The target was a PilZ domain-containing protein from Erythrobacteraceae.

Target sequence: MERIPQSAPDFDQDRRRVDRAIRTFRAACIEIDGKAFTVTMKDFSRHGCGFDGKVPISRGDTVRYRWGNRPFVVANVMWVDGTRFGLENERPYDPGSERGFPYRAVRIPFEQEAAIYIAGRSIEGSAINIAQKGLCVSVTERVPPGNLSTIEIGGKVFENTTLRWTKGAQAGFALNKPMSIPDLAKFTNDA

Starting minibinder sequence: LPEDLKKLSKEELKMFPQALKMMVEIAREIEEAYKKGDKEAFGEVLKEFVQFDQNMKNTMGEEFVKAVEKRVKERLPQEIVDIIFNAVRRA

Predicted starting complex, target first:
Amino acid sequence: MERIPQSAPDFDQDRRRVDRAIRTFRAACIEIDGKAFTVTMKDFSRHGCGFDGKVPISRGDTVRYRWGNRPFVVANVMWVDGTRFGLENERPYDPGSERGFPYRAVRIPFEQEAAIYIAGRSIEGSAINIAQKGLCVSVTERVPPGNLSTIEIGGKVFENTTLRWTKGAQAGFALNKPMSIPDLAKFTNDA
Amino acid sequence: LPEDLKKLSKEELKMFPQALKMMVEIAREIEEAYKKGDKEAFGEVLKEFVQFDQNMKNTMGEEFVKAVEKRVKERLPQEIVDIIFNAVRRA
Repeated sequence: MERIPQSAPDFDQDRRRVDRAIRTFRAACIEIDGKAFTVTMKDFSRHGCGFDGKVPISRGDTVRYRWGNRPFVVANVMWVDGTRFGLENERPYDPGSERGFPYRAVRIPFEQEAAIYIAGRSIEGSAINIAQKGLCVSVTERVPPGNLSTIEIGGKVFENTTLRWTKGAQAGFALNKPMSIPDLAKFTNDA
Repeated sequence: LPEDLKKLSKEELKMFPQALKMMVEIAREIEEAYKKGDKEAFGEVLKEFVQFDQNMKNTMGEEFVKAVEKRVKERLPQEIVDIIFNAVRRA
């Protein structure tokens, strides 16, 4: 973002209003060489996005990113300044208006051993993905419904989680309290 | 450290200055459009502020947003604060 001329005028001021980046503050997922990271999206337009996050990228890299429940977008790294960086989409697209849609926390692919404590039992599993409000775990045994769970992944404990769905060996849990972006990033990026 | 900021984690405190800067910048643009009578720009930037505020609530939590909003309110004329935060409440 800082390498993009912020004060440079476009001769078509009305079109610039329609196409200008919208400032925002939300979690996003960036995939770099097959590994997913949590970053903060600072602005977006049909041409690209500005981000903040400590991730292993360099100017000229091709990456994929997504936010909310939208599909991945392929983009090129145009600039990097410390933990801030800007991407240009390979193809412009209309990300739509955030106004008419509820906030959707992005899911970050994430693999780590998990233990699920429920009804006095301990069930082994592996995390598949995580979001600010939820956790998907692959489990070695069926998780009984109707009880609150405590889930331990690494050194992080998620108390009072609620089983929301099962599909085969996968179980989806709602977190009692949503994580902030820094909490999610620390969990996913440092793993 | 002010009492409301003591409630924030170390990592949230690191993000606080930029979040505040961004919200103040958007609020200043609203004030500028209001003074000029530019109704189209005013409506667009006000919508941007409201969406930014809601996103920040969802990503950082209520304590963080309350602390940012307090400092935004301190930096603007009361008439502008009323306009902006009435729109935030109605969203």

All structures and changes in binding described here were computed, and none was checked by experiment.

The first trial assessed A41L/K47E, whose predicted binding was on par with that of the starting design. Both positions lay in binder helix 3. E47 kept the packing of K47 against target R99 and added a salt bridge to it, while L41 grazed target R17, where alanine had made no lasting contact. The new charge pair brought no net benefit in this combination, and the starting design was retained.

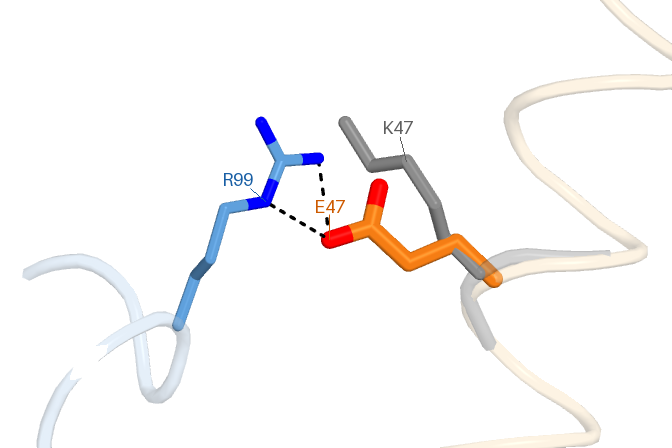
Binder substitution K47E beside target R99, with the old side chain in gray, the new one in orange and the target in blue. Dashes in these pictures mark polar contacts in a single prediction; only those that persist from model to model count as bonds in the text.

E48S left the design a far weaker predicted binder and was rejected. From helix 3, binder E48 had formed salt bridges with target R20 and R23, packed against I22 and R23, and hydrogen-bonded to the R23 backbone. The variant could not be placed reliably on the target. Serine, short and uncharged, presumably could not maintain this hold on the basic loop.

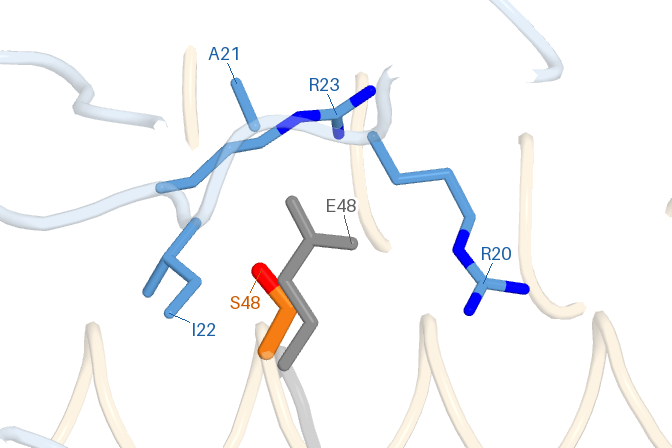
Binder substitution E48S with target R20, A21, I22 and R23.

When M56L was set against the starting design, its modelled binding was superior. In helix 3, binder M56 had only brushed target F25, whereas L56 packed against it. The branched, less flexible leucine probably offered the aromatic ring a better-fitting nonpolar surface. This variant became the best design so far.

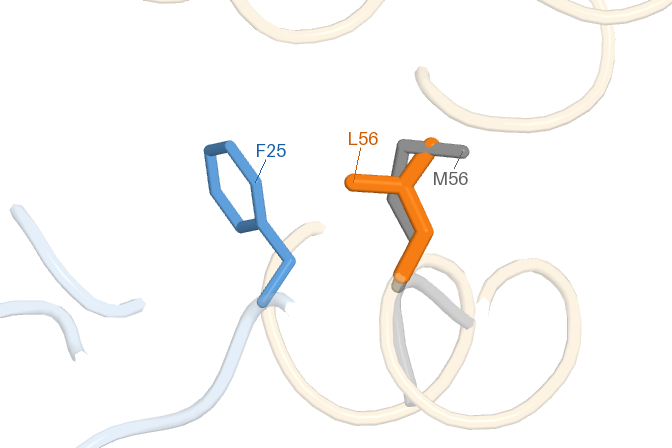
Binder substitution M56L next to target F25.

For K47W/N58M, also in helix 3, the predicted direction of binding was upward. Binder W47 preserved the contact with target R99 and also reached target I22, while M58 lay against target Y103, as asparagine had. A broad indole and a nonpolar methionine may have covered these loop residues better, although their contributions were not separated. Both substitutions were carried forward.

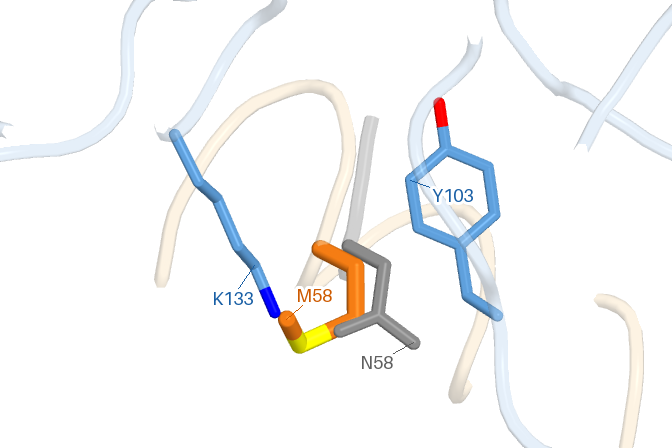
Binder substitution N58M with target Y103 and K133.

The E11K/M15R variant looked, in the predictions, like a far worse binder than the best design so far. In helix 2, binder E11 had rested on target P182, and M15 on both F25 and P182. No dependable bound arrangement emerged, and the pair was dropped. A charged arginine on this nonpolar patch was a plausible cause, but the charge reversal at position 11 could also have contributed.

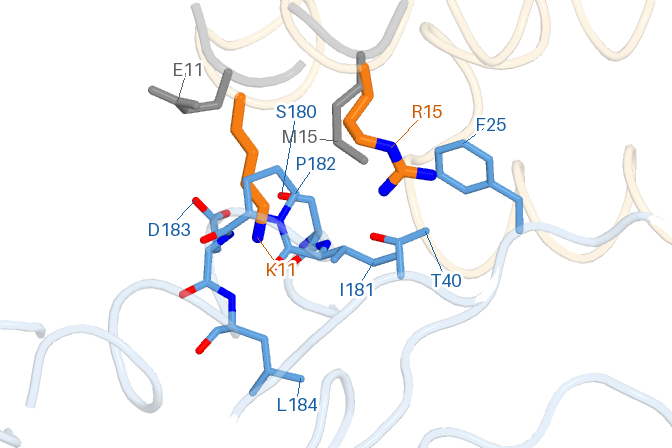
Binder substitutions E11K/M15R, overlaid on the earlier design's pose, near target F25, T40 and P182.

In the L56Q variant, computed recognition of the target was much poorer. Binder Q56 still packed against target F25, and contacts even appeared elsewhere, from binder M22 and Q51 to target R23 and from binder N55 to F25. The contacts alone therefore did not explain the loss. Burying a polar amide against the ring was probably costly, and leucine was kept.

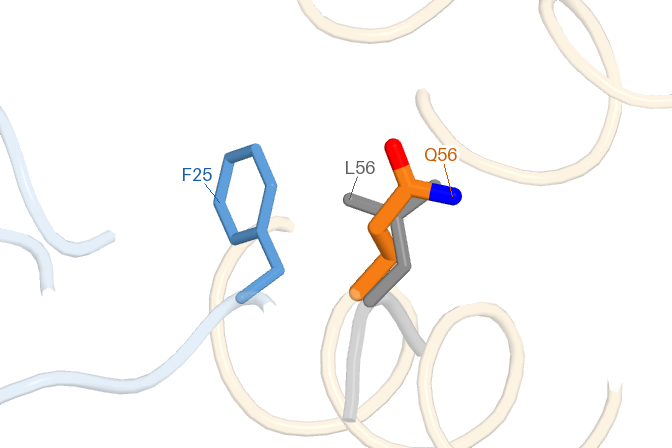
Binder substitution L56Q next to target F25.

The next trial assessed I26Q/E29Y, whose predicted binding was far weaker than that of the best design so far. Both of these helix 2 positions had engaged target R23, I26 through packing and E29 through a salt bridge. The variant yielded no trustworthy complex and was discarded. Removing a nonpolar neighbor and a countercharge together probably left the arginine poorly accommodated.

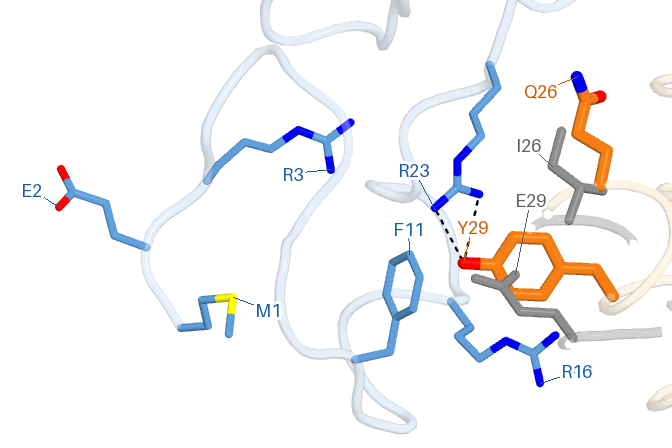
Binder substitutions I26Q/E29Y with target residues including R3, F11, R16 and R23.

K21M/I26R made the design a much weaker binder in the model and was not adopted. In helix 2, binder K21 had made no consistent contact with the target, whereas I26 had lain against target R23. The variant's placement was uncertain. Repulsion between the introduced arginine and target R23 was a reasonable inference, although I26R was not tested alone.

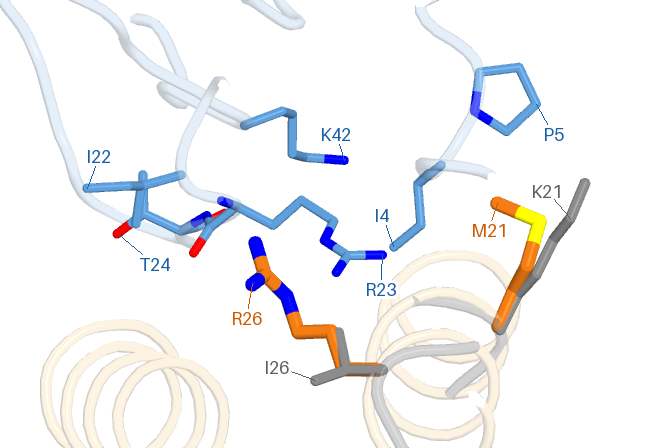
Binder substitutions K21M/I26R, superimposed on the earlier design's pose, near target I22, R23, T24 and K42.

Compared with the best design so far, E29V/Q51H was far inferior in predicted binding. Valine in helix 2 gave up the salt bridge to target R23, and H51 in helix 3 packed against target Y103, where glutamine had skimmed G100 and F101. The binder shifted and its E25 paired with R23, but E48 lost its packing on R23, N55 its hydrogen bond to target T24, and T59 its packing on Y103. The replacement salt bridge apparently did not compensate, and neither substitution was kept.

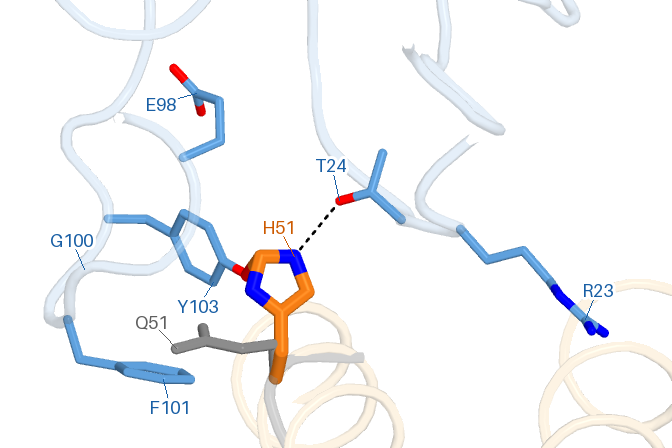
Binder substitution Q51H with target residues including T24, G100, F101 and Y103.

With M22I, predicted binding moved downward. Binder M22, in helix 2, had packed against K42 on a target strand, whereas isoleucine lay against target R23 instead. The shorter, β-branched side chain may have lacked the reach to engage K42, and methionine stayed in place.

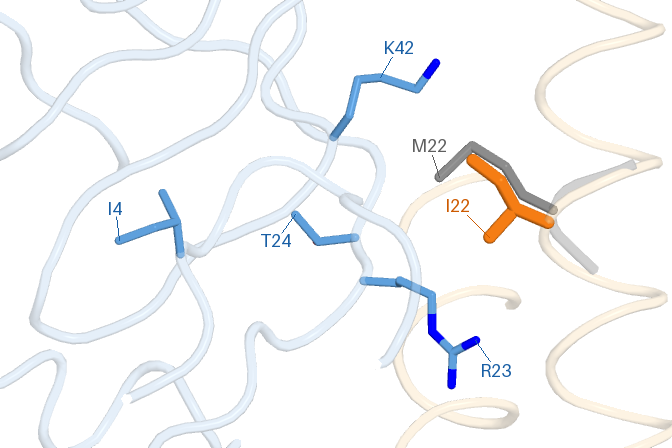
Binder substitution M22I with target I4, R23, T24 and K42.

The E11Y variant appeared in the model to be a worse binder than the best design so far. Tyrosine in helix 2 still contacted target P182, but binder M15 and M60 no longer did, and T59 lost its backbone hydrogen bond to target Q132. The bulky ring may have displaced its neighbors from the proline. New packing by binder M22 on target R23, and by N55 on target F25 and R26, did not offset this, and E11 was retained.

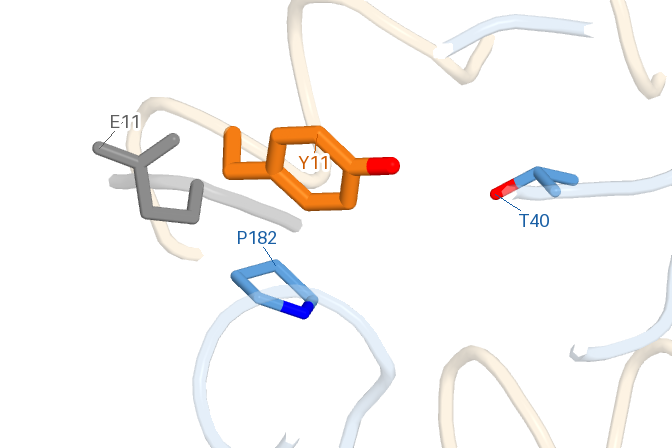
Binder substitution E11Y with target T40 and P182.

For Q51T/T59L, both in helix 3, predicted recognition of the target was far poorer. Binder T59 had hydrogen-bonded to the target F25 backbone and, through its own backbone, to target Q132 and I181. Leucine packed against target R26, Y103 and Q132 but made none of these bonds, and binder M60 lost contact with target P182. Position 51 remained marginal, with threonine just grazing target R26. The missing hydrogen bonds offered the likelier explanation, though neither change was isolated, and both were rejected.

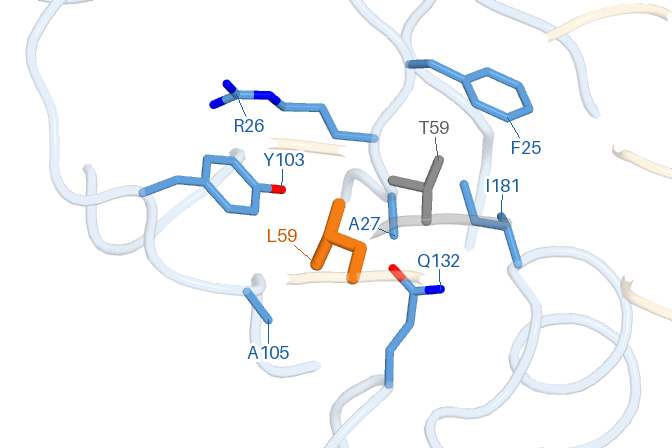
Binder substitution T59L with target residues including F25, R26, Y103, Q132 and I181.

I26W was then assessed, and its computed binding was far weaker than that of the best design so far. Tryptophan in helix 2 still packed against target R23, but the binder moved. Its E48 lost both packing and the backbone hydrogen bond with R23, and W47 left target R99, while binder M22 and N55 gained contacts with target F25, and N55 with Y103. The indole was probably too large for this site, and isoleucine was kept.

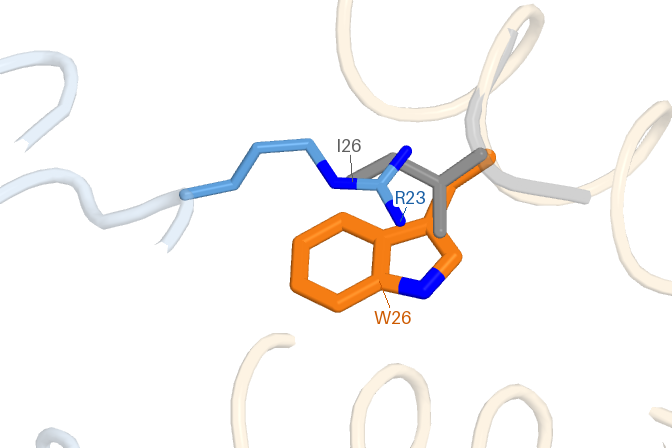
Binder substitution I26W beside target R23.

E48L left a design expected to bind far more weakly, and it was set aside. No reliable complex was obtained. Leucine could offer nonpolar bulk from helix 3, but neither the salt bridges to target R20 and R23 nor the hydrogen bond to the R23 backbone. Together with E48S, this suggested that the position depended on glutamate's combination of charge and reach.

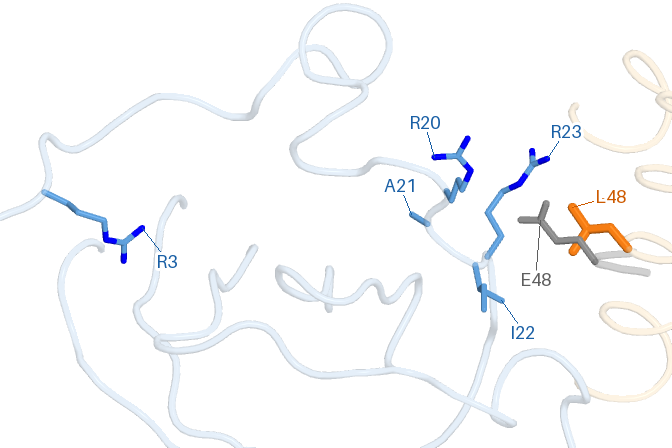
Binder substitution E48L with target R3, R20, A21, I22 and R23.

Set against the best design so far, M22Q/V45L was superior in predicted binding. In helix 2, binder Q22 replaced methionine's packing on target K42 with a hydrogen bond to its backbone. In helix 3, L45 lightly touched target R20 as well as the R23 that valine had brushed. Binder Q18 gained packing on K42, while T59 lost its hydrogen bond to the target F25 backbone. Glutamine may have helped by adding a polar tip at a similar reach, but its effect was not separated from that of V45L. Both were carried forward.

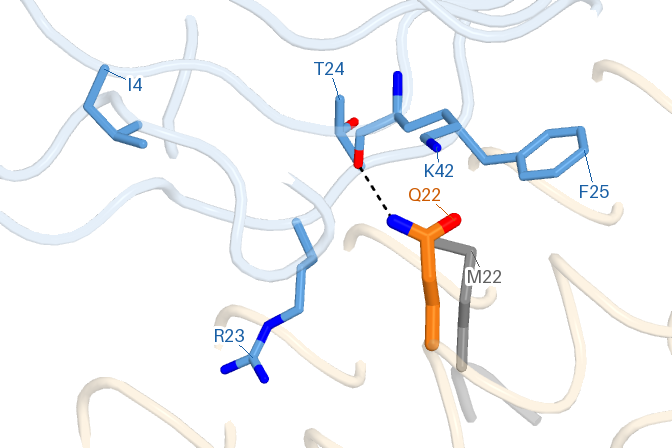
Binder substitution M22Q with target I4, R23, T24, F25 and K42.

The best design overall carried M22Q/V45L/K47W/M56L/N58M. Its interface was modelled with confidence, and it was predicted to bind far better than the starting design.

Final sequence: LPEDLKKLSKEELKMFPQALKQMVEIAREIEEAYKKGDKEAFGELLWEFVQFDQNLKMTMGEEFVKAVEKRVKERLPQEIVDIIFNAVRRA

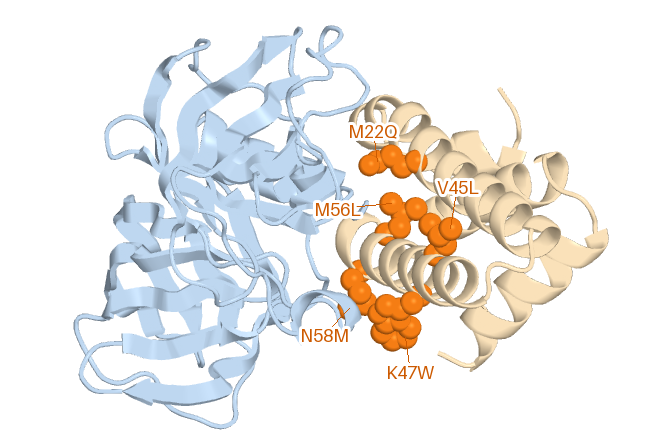
The whole final complex, with the target in pale blue, the binder in pale orange and side chains that differ from the start as orange spheres.

The predictions favored a binder whose helices 2 and 3 met the target's R20 and R23 with acidic side chains. Binder E48 paired with both arginines and tolerated neither serine nor leucine. Binder E29 and I26 supplied a further countercharge and a moderately sized nonpolar surface for R23. Around target F25 and P182, the preference was for hydrophobic packing, provided by binder M15, A19, F52, L56 and M60, with leucine ranking above methionine and far above glutamine at position 56. Nearby, the compact binder T59 combined packing with backbone hydrogen bonds to target Q132 and I181.

On the evidence of paired substitutions only, the predictions also favored binder W47 against target R99 together with M58 against target Y103, and binder Q22 at the target K42 backbone together with L45. They disfavored bulky aromatics at binder positions 11 and 26, isoleucine at 22, and variants that removed the acids around target R23 or brought positive charge to R23 or the F25 and P182 patch. Additional contacts were not enough to improve predicted binding when they came with a disturbance to either of these sites.